User: The target is an acyl-CoA thioesterase from Microbacteriaceae, possibly one domain of it.

Target sequence: MARAHVEIELRWGDQDAYGHINNVAFARYLEEARVRLFWLGTAREQTGLEGYFRSDDPAGPKMLVAAQHIEFLRVLEYSEHPITIAMWIGKLGGSSIEVHYEVIDGSTTAENGEARVVARAITTVVIVNGETMQPQRLDSEGRKIAKQWSDDPLKLGR

Starting nanobody, numbered sequentially along the chain: QVQLQESGGGLVQAGGSLRLSCAASAALSDIIFVGWYRQAPGKERAAAAAAFGELYTAAADSVKGRFTISRDNAKNTVYLQMNSLKPEDTAVYYCAAALFEDTDVIYWGQGTQVTVSS

A model of the two together, with the target as the first chain:
Amino acid sequence: MARAHVEIELRWGDQDAYGHINNVAFARYLEEARVRLFWLGTAREQTGLEGYFRSDDPAGPKMLVAAQHIEFLRVLEYSEHPITIAMWIGKLGGSSIEVHYEVIDGSTTAENGEARVVARAITTVVIVNGETMQPQRLDSEGRKIAKQWSDDPLKLGR
Amino acid sequence: QVQLQESGGGLVQAGGSLRLSCAASAALSDIIFVGWYRQAPGKERAAAAAAFGELYTAAADSVKGRFTISRDNAKNTVYLQMNSLKPEDTAVYYCAAALFEDTDVIYWGQGTQVTVSS
């Protein structure tokens, strides 16, 4: 089992009037993590999925976000330290992928010495055929790569 | 086992509008994908519009700007609003859906006829 990690620098402009990172900014951080790890392959950690989904063919598969749930656990303050997003596949369907995240504040350590998780999230992504607009099944190679990045699912708001 | 039932088809003059409905036997919150497809006489079924979850919709180029997919979660119903209809839009329209639990299975309705007269 493996969880992928990417560091994302905070922007000073992401702060709200109270000096806390605005909740809306978290959706951007989650998207950036998906892009770097699954699409463009610009993260230091290489997942193998980035070459699989990247296509110039208009009829090629598309990754679309169908749903997203974000649970905010702790306030995140601006810091020059990057956050770390741990990202993995919590559920692998035929043509759908649940991407699970922990957003980790690297500027401080929780009192018990563990990583300070400020948010958790689940993004449901559907692989869609560009011509039929129907869910498109991952082939066996794509599924094999996706399973390498699978781990236990989060349980949000339950 | 999701049942889909289309309604709202009929005869309409070119330039007119119709609203198709697709009643689902499953809660729309369990449905990851819904789509409208059409089949003109002698042609293969082709995509018209689709929605993925609650955030994203897409439409075929031939109907973009004229057809809008929407949903009413309380009624478990998906809609296709068709405006500025043209004779070439004449077809049987089908509702399709897939569940989060198994996206490999596409459920189809029986179809509803739309006829656009010139």

Advisor: Each binding outcome here is judged from the interface of a predicted structure, so structures and outcomes alike are computed, not measured.

User: What does Phe100Tyr do in the binder's CDR3?

Advisor: Predicted affinity is essentially unchanged. Either ring rests against the target's Thr124, and the added hydroxyl finds no hydrogen-bond partner. The starting design remains the template, the best design so far.

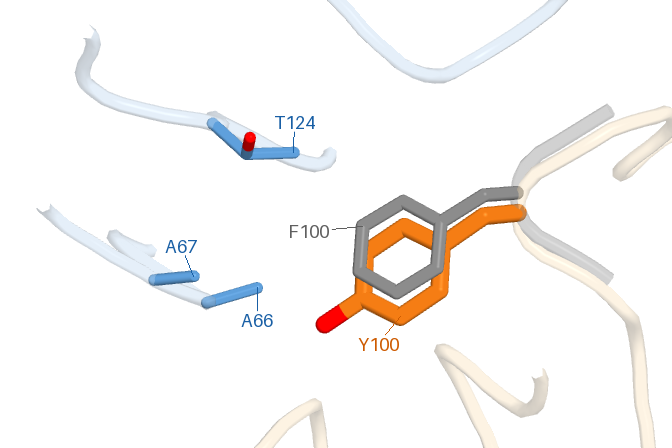
Phe100Tyr beside target Ala66, Ala67 and Thr124, with the old side chain gray, the new one orange and target residues blue. Throughout, dashed lines are the polar contacts of just the one model drawn; only those that persist from model to model count as bonds in the text.

User: What about Phe52Trp + Gly53Thr in CDR2?

Advisor: The predicted effect is neutral, so the template stays. Trp52 keeps phenylalanine's contacts with target Leu64 and Val128, adds Val126, Gln134 and Pro135, and hydrogen-bonds to the Met133 backbone. Thr53 meets target Ala66, which glycine only grazes, while binder Ile32 loses target Val126. The extra contacts bring no net benefit.

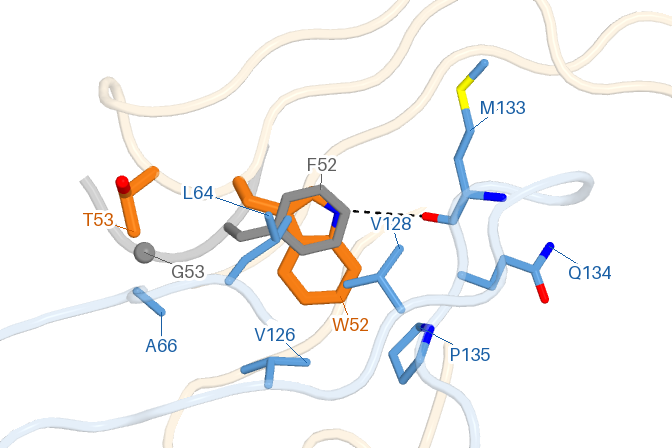
Phe52Trp + Gly53Thr with target Leu64, Ala66, Val126, Val128 and Met133 to Pro135.

User: And Ala58Trp, also in CDR2?

Advisor: Predicted binding is stronger, and this candidate becomes the template. Both side chains touch target Met133, but an indole probably covers that flexible, hydrophobic residue better than a methyl group can. Binder Phe52 now reaches Met133 too, while Ala47 and Ala50 let go of it.

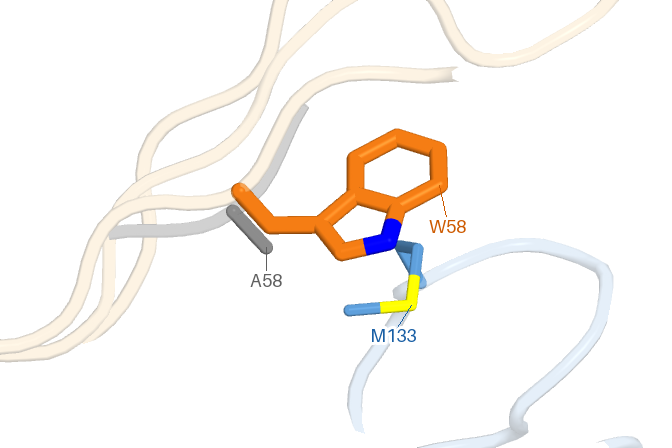
Ala58Trp against target Met133.

User: How does Phe52Ile fare?

Advisor: It underperforms in silico and is dropped. In the template, Phe52 spans target Leu64, Val126, Val128 and Met133. Isoleucine keeps the first two and adds Ala66, but misses Val128 and Met133. Binder Phe33 picks up Met133 and Ala47 touches target Thr132, yet the short, branched side chain seems a poor replacement for a broad ring.

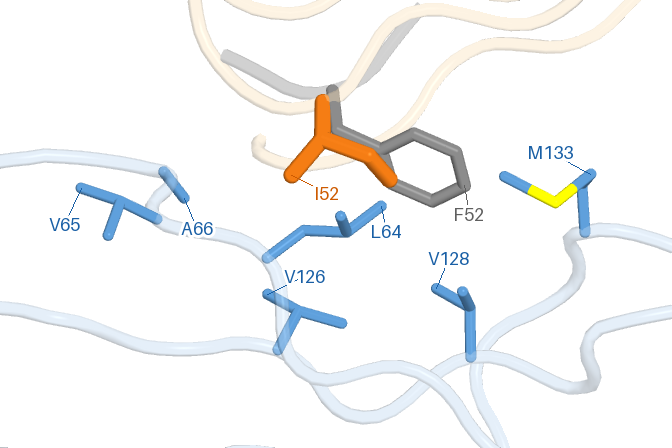
Phe52Ile among target Leu64, Val65, Ala66, Val126, Val128 and Met133.

User: What happens with Phe33Ile + Phe100Leu, in CDR1 and CDR3?

Advisor: Predicted affinity is much lower, and neither substitution is kept. Phe33 lies against target Gln134 and Pro135, whereas isoleucine retains only Pro135. Leu100 just brushes target Ser96 and Thr124, giving up the ring's firmer contact with Thr124. Binder Ile106 gains target Gln134 and Asp104 bonds to Ser95, apparently without compensating. This candidate alone cannot show which substitution is costly.

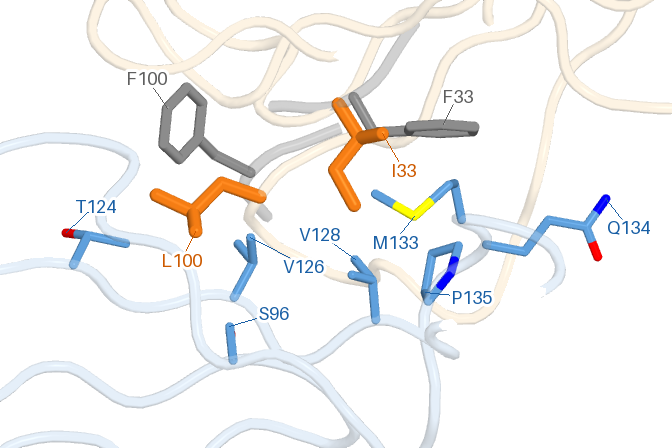
Phe33Ile + Phe100Leu with target Ser96, Thr124, Val126, Val128 and Met133 to Pro135.

User: What does Phe52Leu do?

Advisor: It is predicted to destabilize the complex substantially, so Phe52 stays. Leucine holds target Leu64, Val126 and Val128 and adds Ala66, but loses Met133. In CDR3, Thr103 loses target Pro135 and its bond to the Ser95 backbone, while Asp104 takes up that backbone and touches Gly94. Hydrophobicity alone seems insufficient at 52, although the contacts don't clearly explain why leucine fares worse than isoleucine.

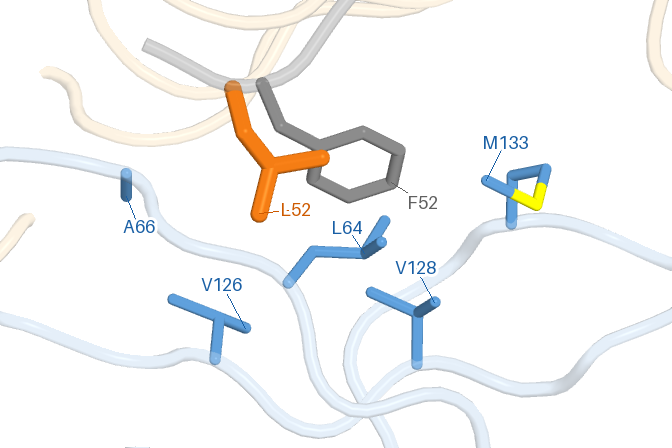
Phe52Leu among target Leu64, Ala66, Val126, Val128 and Met133.

User: And Phe33Met?

Advisor: Predicted binding is about the same, leaving the template in place. Methionine preserves both of the ring's contacts, with target Gln134 and Pro135. Binder Tyr37 gains a hydrogen bond to the target's Met133 backbone, Ala47 touches Met133, and Leu55 meets Val65. Position 33 may need reach more than aromaticity.

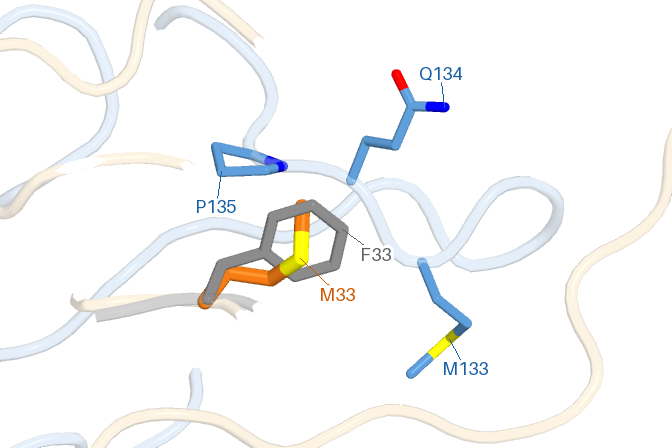
Phe33Met beside target Met133, Gln134 and Pro135.

User: What comes of Phe33Trp + Phe52Glu?

Advisor: The predicted effect is strongly negative, and the candidate is discarded. The binder can't be placed reliably on the target, so there are no new contacts to interpret. Burying a carboxylate among target Leu64, Val126, Val128 and Met133 would plausibly be costly, and tryptophan might crowd Gln134 and Pro135, but the two effects can't be separated.

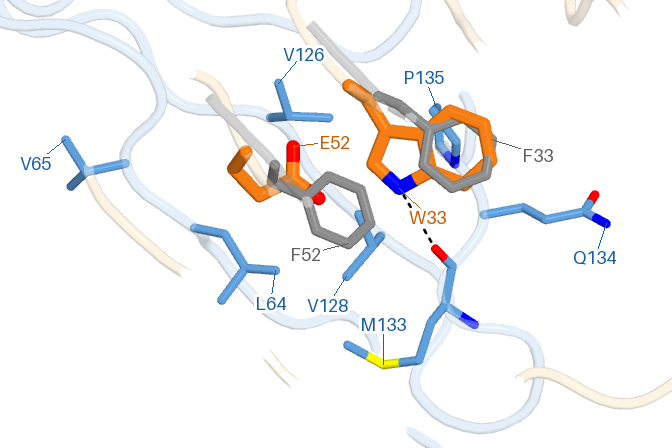
Phe33Trp + Phe52Glu with target Leu64, Val65, Val126, Val128 and Met133 to Pro135.

User: What about Phe100Leu by itself?

Advisor: It performs on a par with the template in silico and is not adopted. Leucine again only skims target Ser96 and Thr124, while binder Glu54 gains a backbone hydrogen bond to target Ala66. The ring at 100 looks dispensable, so the earlier large loss probably comes from Phe33Ile, alone or in combination with this substitution.

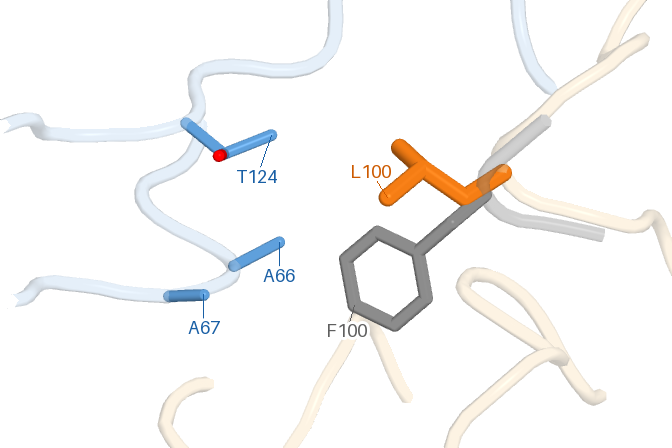
Phe100Leu near target Ala66, Ala67 and Thr124.

User: How does Ile32Leu in CDR1 compare?

Advisor: Predicted affinity holds steady, and the template keeps Ile32. Isoleucine touches target Ala66 and Val126, and leucine only Val126, which suggests that the Ala66 contact contributes little.

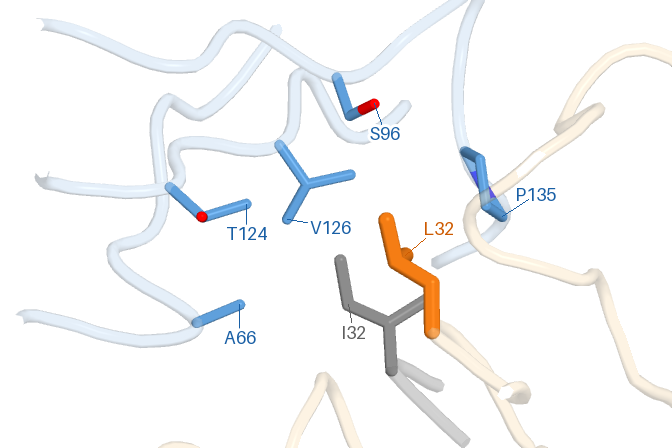
Ile32Leu with target Ala66, Ser96, Thr124, Val126 and Pro135.

User: What does Thr103Asp do in CDR3?

Advisor: It is predicted to stabilize the complex and is carried forward as the template. Threonine hydrogen-bonds to the backbone and side chain of target Ser95 and touches Pro135. Aspartate gives up Pro135 but bonds to the backbones of Gly94, Ser95 and Ser96 and to both serine side chains. A carboxylate can accept several hydrogen bonds at once, which likely suits this turn's amides and hydroxyls. Binder Ile106 also gains target Gln134, while Asp104 loses its packing against Arg137 but keeps the salt bridge.

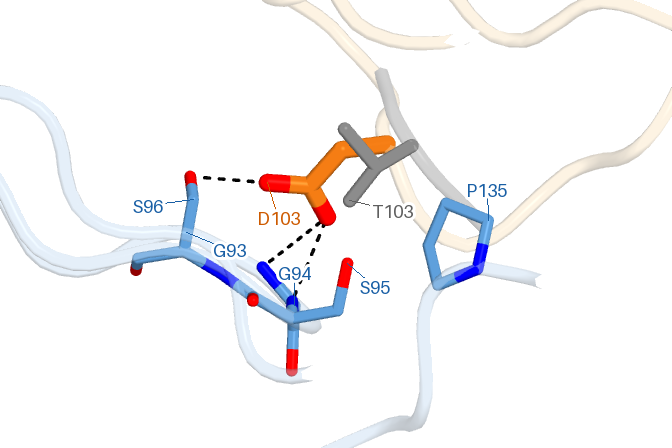
Thr103Asp at target Gly93, Gly94, Ser95, Ser96 and Pro135.

User: And Trp58Phe + Asp103Asn?

Advisor: Predicted binding is weaker, so Trp58 and Asp103 stay. Phe58 still touches target Met133, with a smaller ring. Asn103 keeps the bonds to target Ser95 and Ser96 but loses Gly94 and carries no charge. Binder Phe52 and Asp104 gain target Pro135 and Gly94 respectively, while Phe100 loses Ala66 and Ile106 loses Gln134. Either substitution could be responsible.

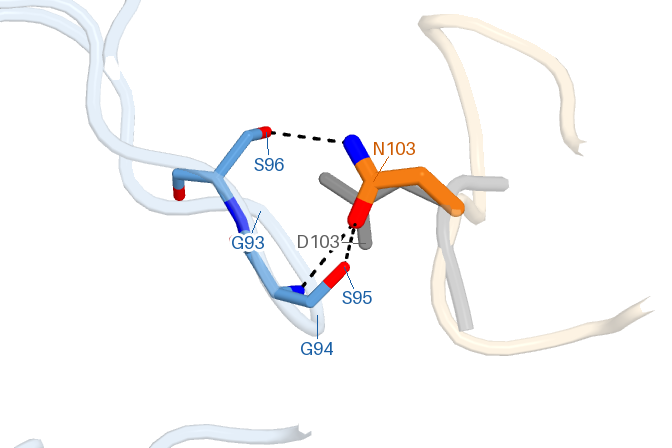
Asp103Asn at target Gly93, Gly94, Ser95 and Ser96.

User: What is the result of Phe52Tyr + Asp103Gly?

Advisor: There is no appreciable predicted effect, and the template stands. Gly103 forfeits aspartate's hydrogen bonds and hardly meets the target. Tyr52 keeps all of phenylalanine's contacts and adds a hydrogen bond to the target's Met133 backbone. Binder Glu54 and Leu55 form backbone bonds with target Ala66, and Leu55 reaches Gln68, while Ile32 and Phe100 pull away from Ala66. Gains in CDR2 may be offsetting a loss in CDR3.

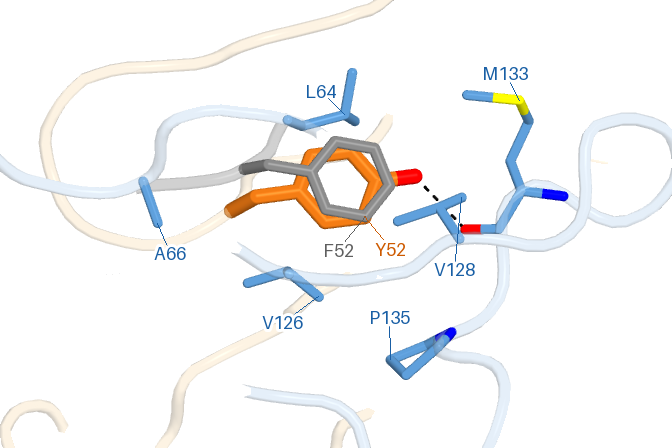
Phe52Tyr among target Leu64, Ala66, Val126, Val128, Met133 and Pro135.

User: How about Tyr56Thr + Asp104Trp, in CDR2 and CDR3?

Advisor: This candidate outperforms the template in silico and replaces it. Thr56 keeps tyrosine's contact with target Leu64 and adds a hydrogen bond to the Val65 backbone. Trp104 trades the salt bridge with target Arg137 for packing against Arg137 and Gly94, and an indole is well suited to lying along an arginine. Binder Glu54 bonds to the target's Ala66 backbone, Leu55 reaches Gln68 and Ala47 touches Met133, while Ile32 and Phe100 lose Ala66. Neither substitution can be credited separately.

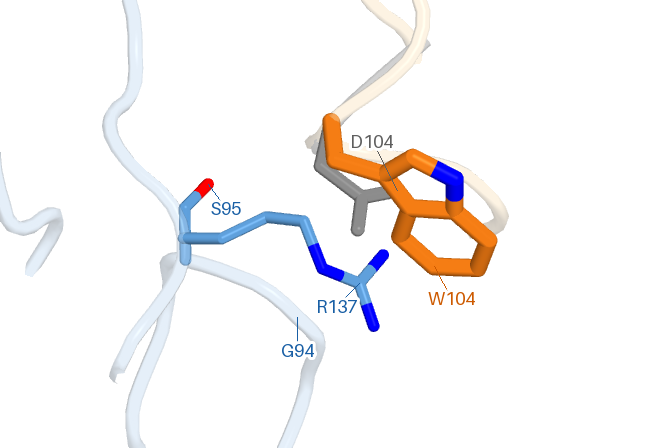
Asp104Trp beside target Gly94, Ser95 and Arg137.

User: What does Phe52Tyr + Phe100Tyr do?

Advisor: Predicted affinity is higher, and both substitutions enter the template. Tyr52 keeps target Leu64 and Val128 and exchanges packing on Met133 for a hydrogen bond to its backbone. Tyr100 makes only glancing contact with target Ala66, Ala67 and Thr124, and binder Leu55 gains a backbone bond to Ala66. Because Phe100Tyr is neutral in the starting design, Tyr52 is the likelier contributor, though it is never tested alone.

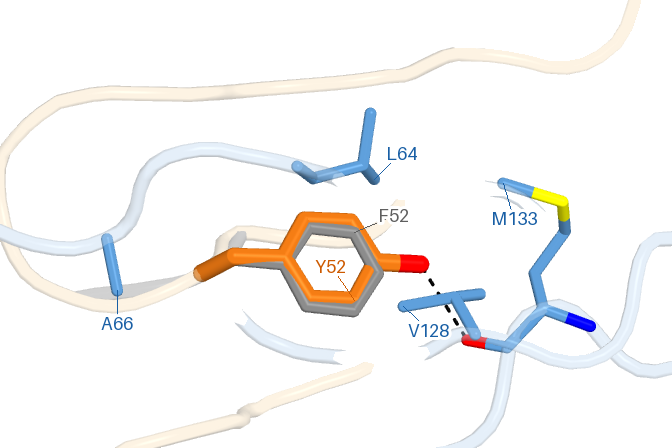
Phe52Tyr with target Leu64, Ala66, Val128 and Met133.

User: Which design is best overall?

Advisor: The current template, carrying Phe52Tyr + Tyr56Thr + Ala58Trp + Phe100Tyr + Thr103Asp + Asp104Trp. Its predicted binding is much stronger than the starting design's, and its interface is modelled with confidence.

Final sequence: QVQLQESGGGLVQAGGSLRLSCAASAALSDIIFVGWYRQAPGKERAAAAAAYGELTTWAADSVKGRFTISRDNAKNTVYLQMNSLKPEDTAVYYCAAALYEDDWVIYWGQGTQVTVSS

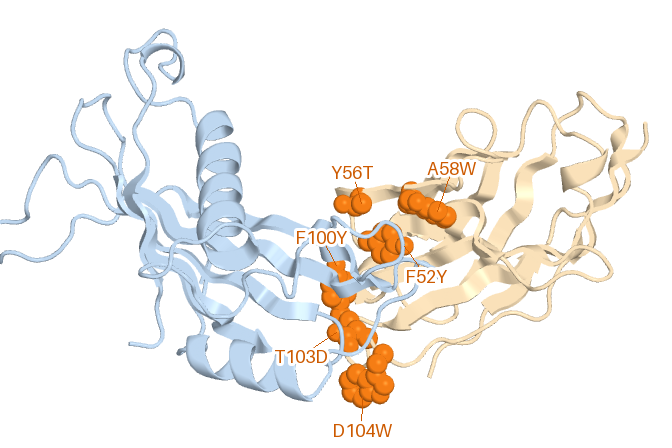
The whole final complex, with the target pale blue, the binder pale orange and side chains that differ from the start as orange spheres.

User: What does this target want from a binder?

Advisor: The predictions favor aromatic coverage of the target's hydrophobic patch around Leu64, Val128 and Met133. That means tryptophan at binder position 58 and a ring at 52, with tyrosine in the best design also bonding to the Met133 backbone. Position 33 seems to need a side chain that spans target Gln134 and Pro135, as phenylalanine and methionine do.

Around that patch, the predictions favor aspartate at binder position 103 for the target's turn from Gly94 to Ser96. They also favor Thr56 and Trp104 as a pair: a small hydroxyl-bearing residue by the target's Val65 backbone and a large ring against Arg137, where a salt bridge appears unnecessary. Binder positions 32 and 100 tolerate the hydrophobic or aromatic replacements tried.

The clearest substitutions to avoid are leucine and isoleucine at 52. Isoleucine at 33, glutamate at 52 with tryptophan at 33, and phenylalanine at 58 with asparagine at 103 are also disfavored, though that evidence comes only from paired substitutions.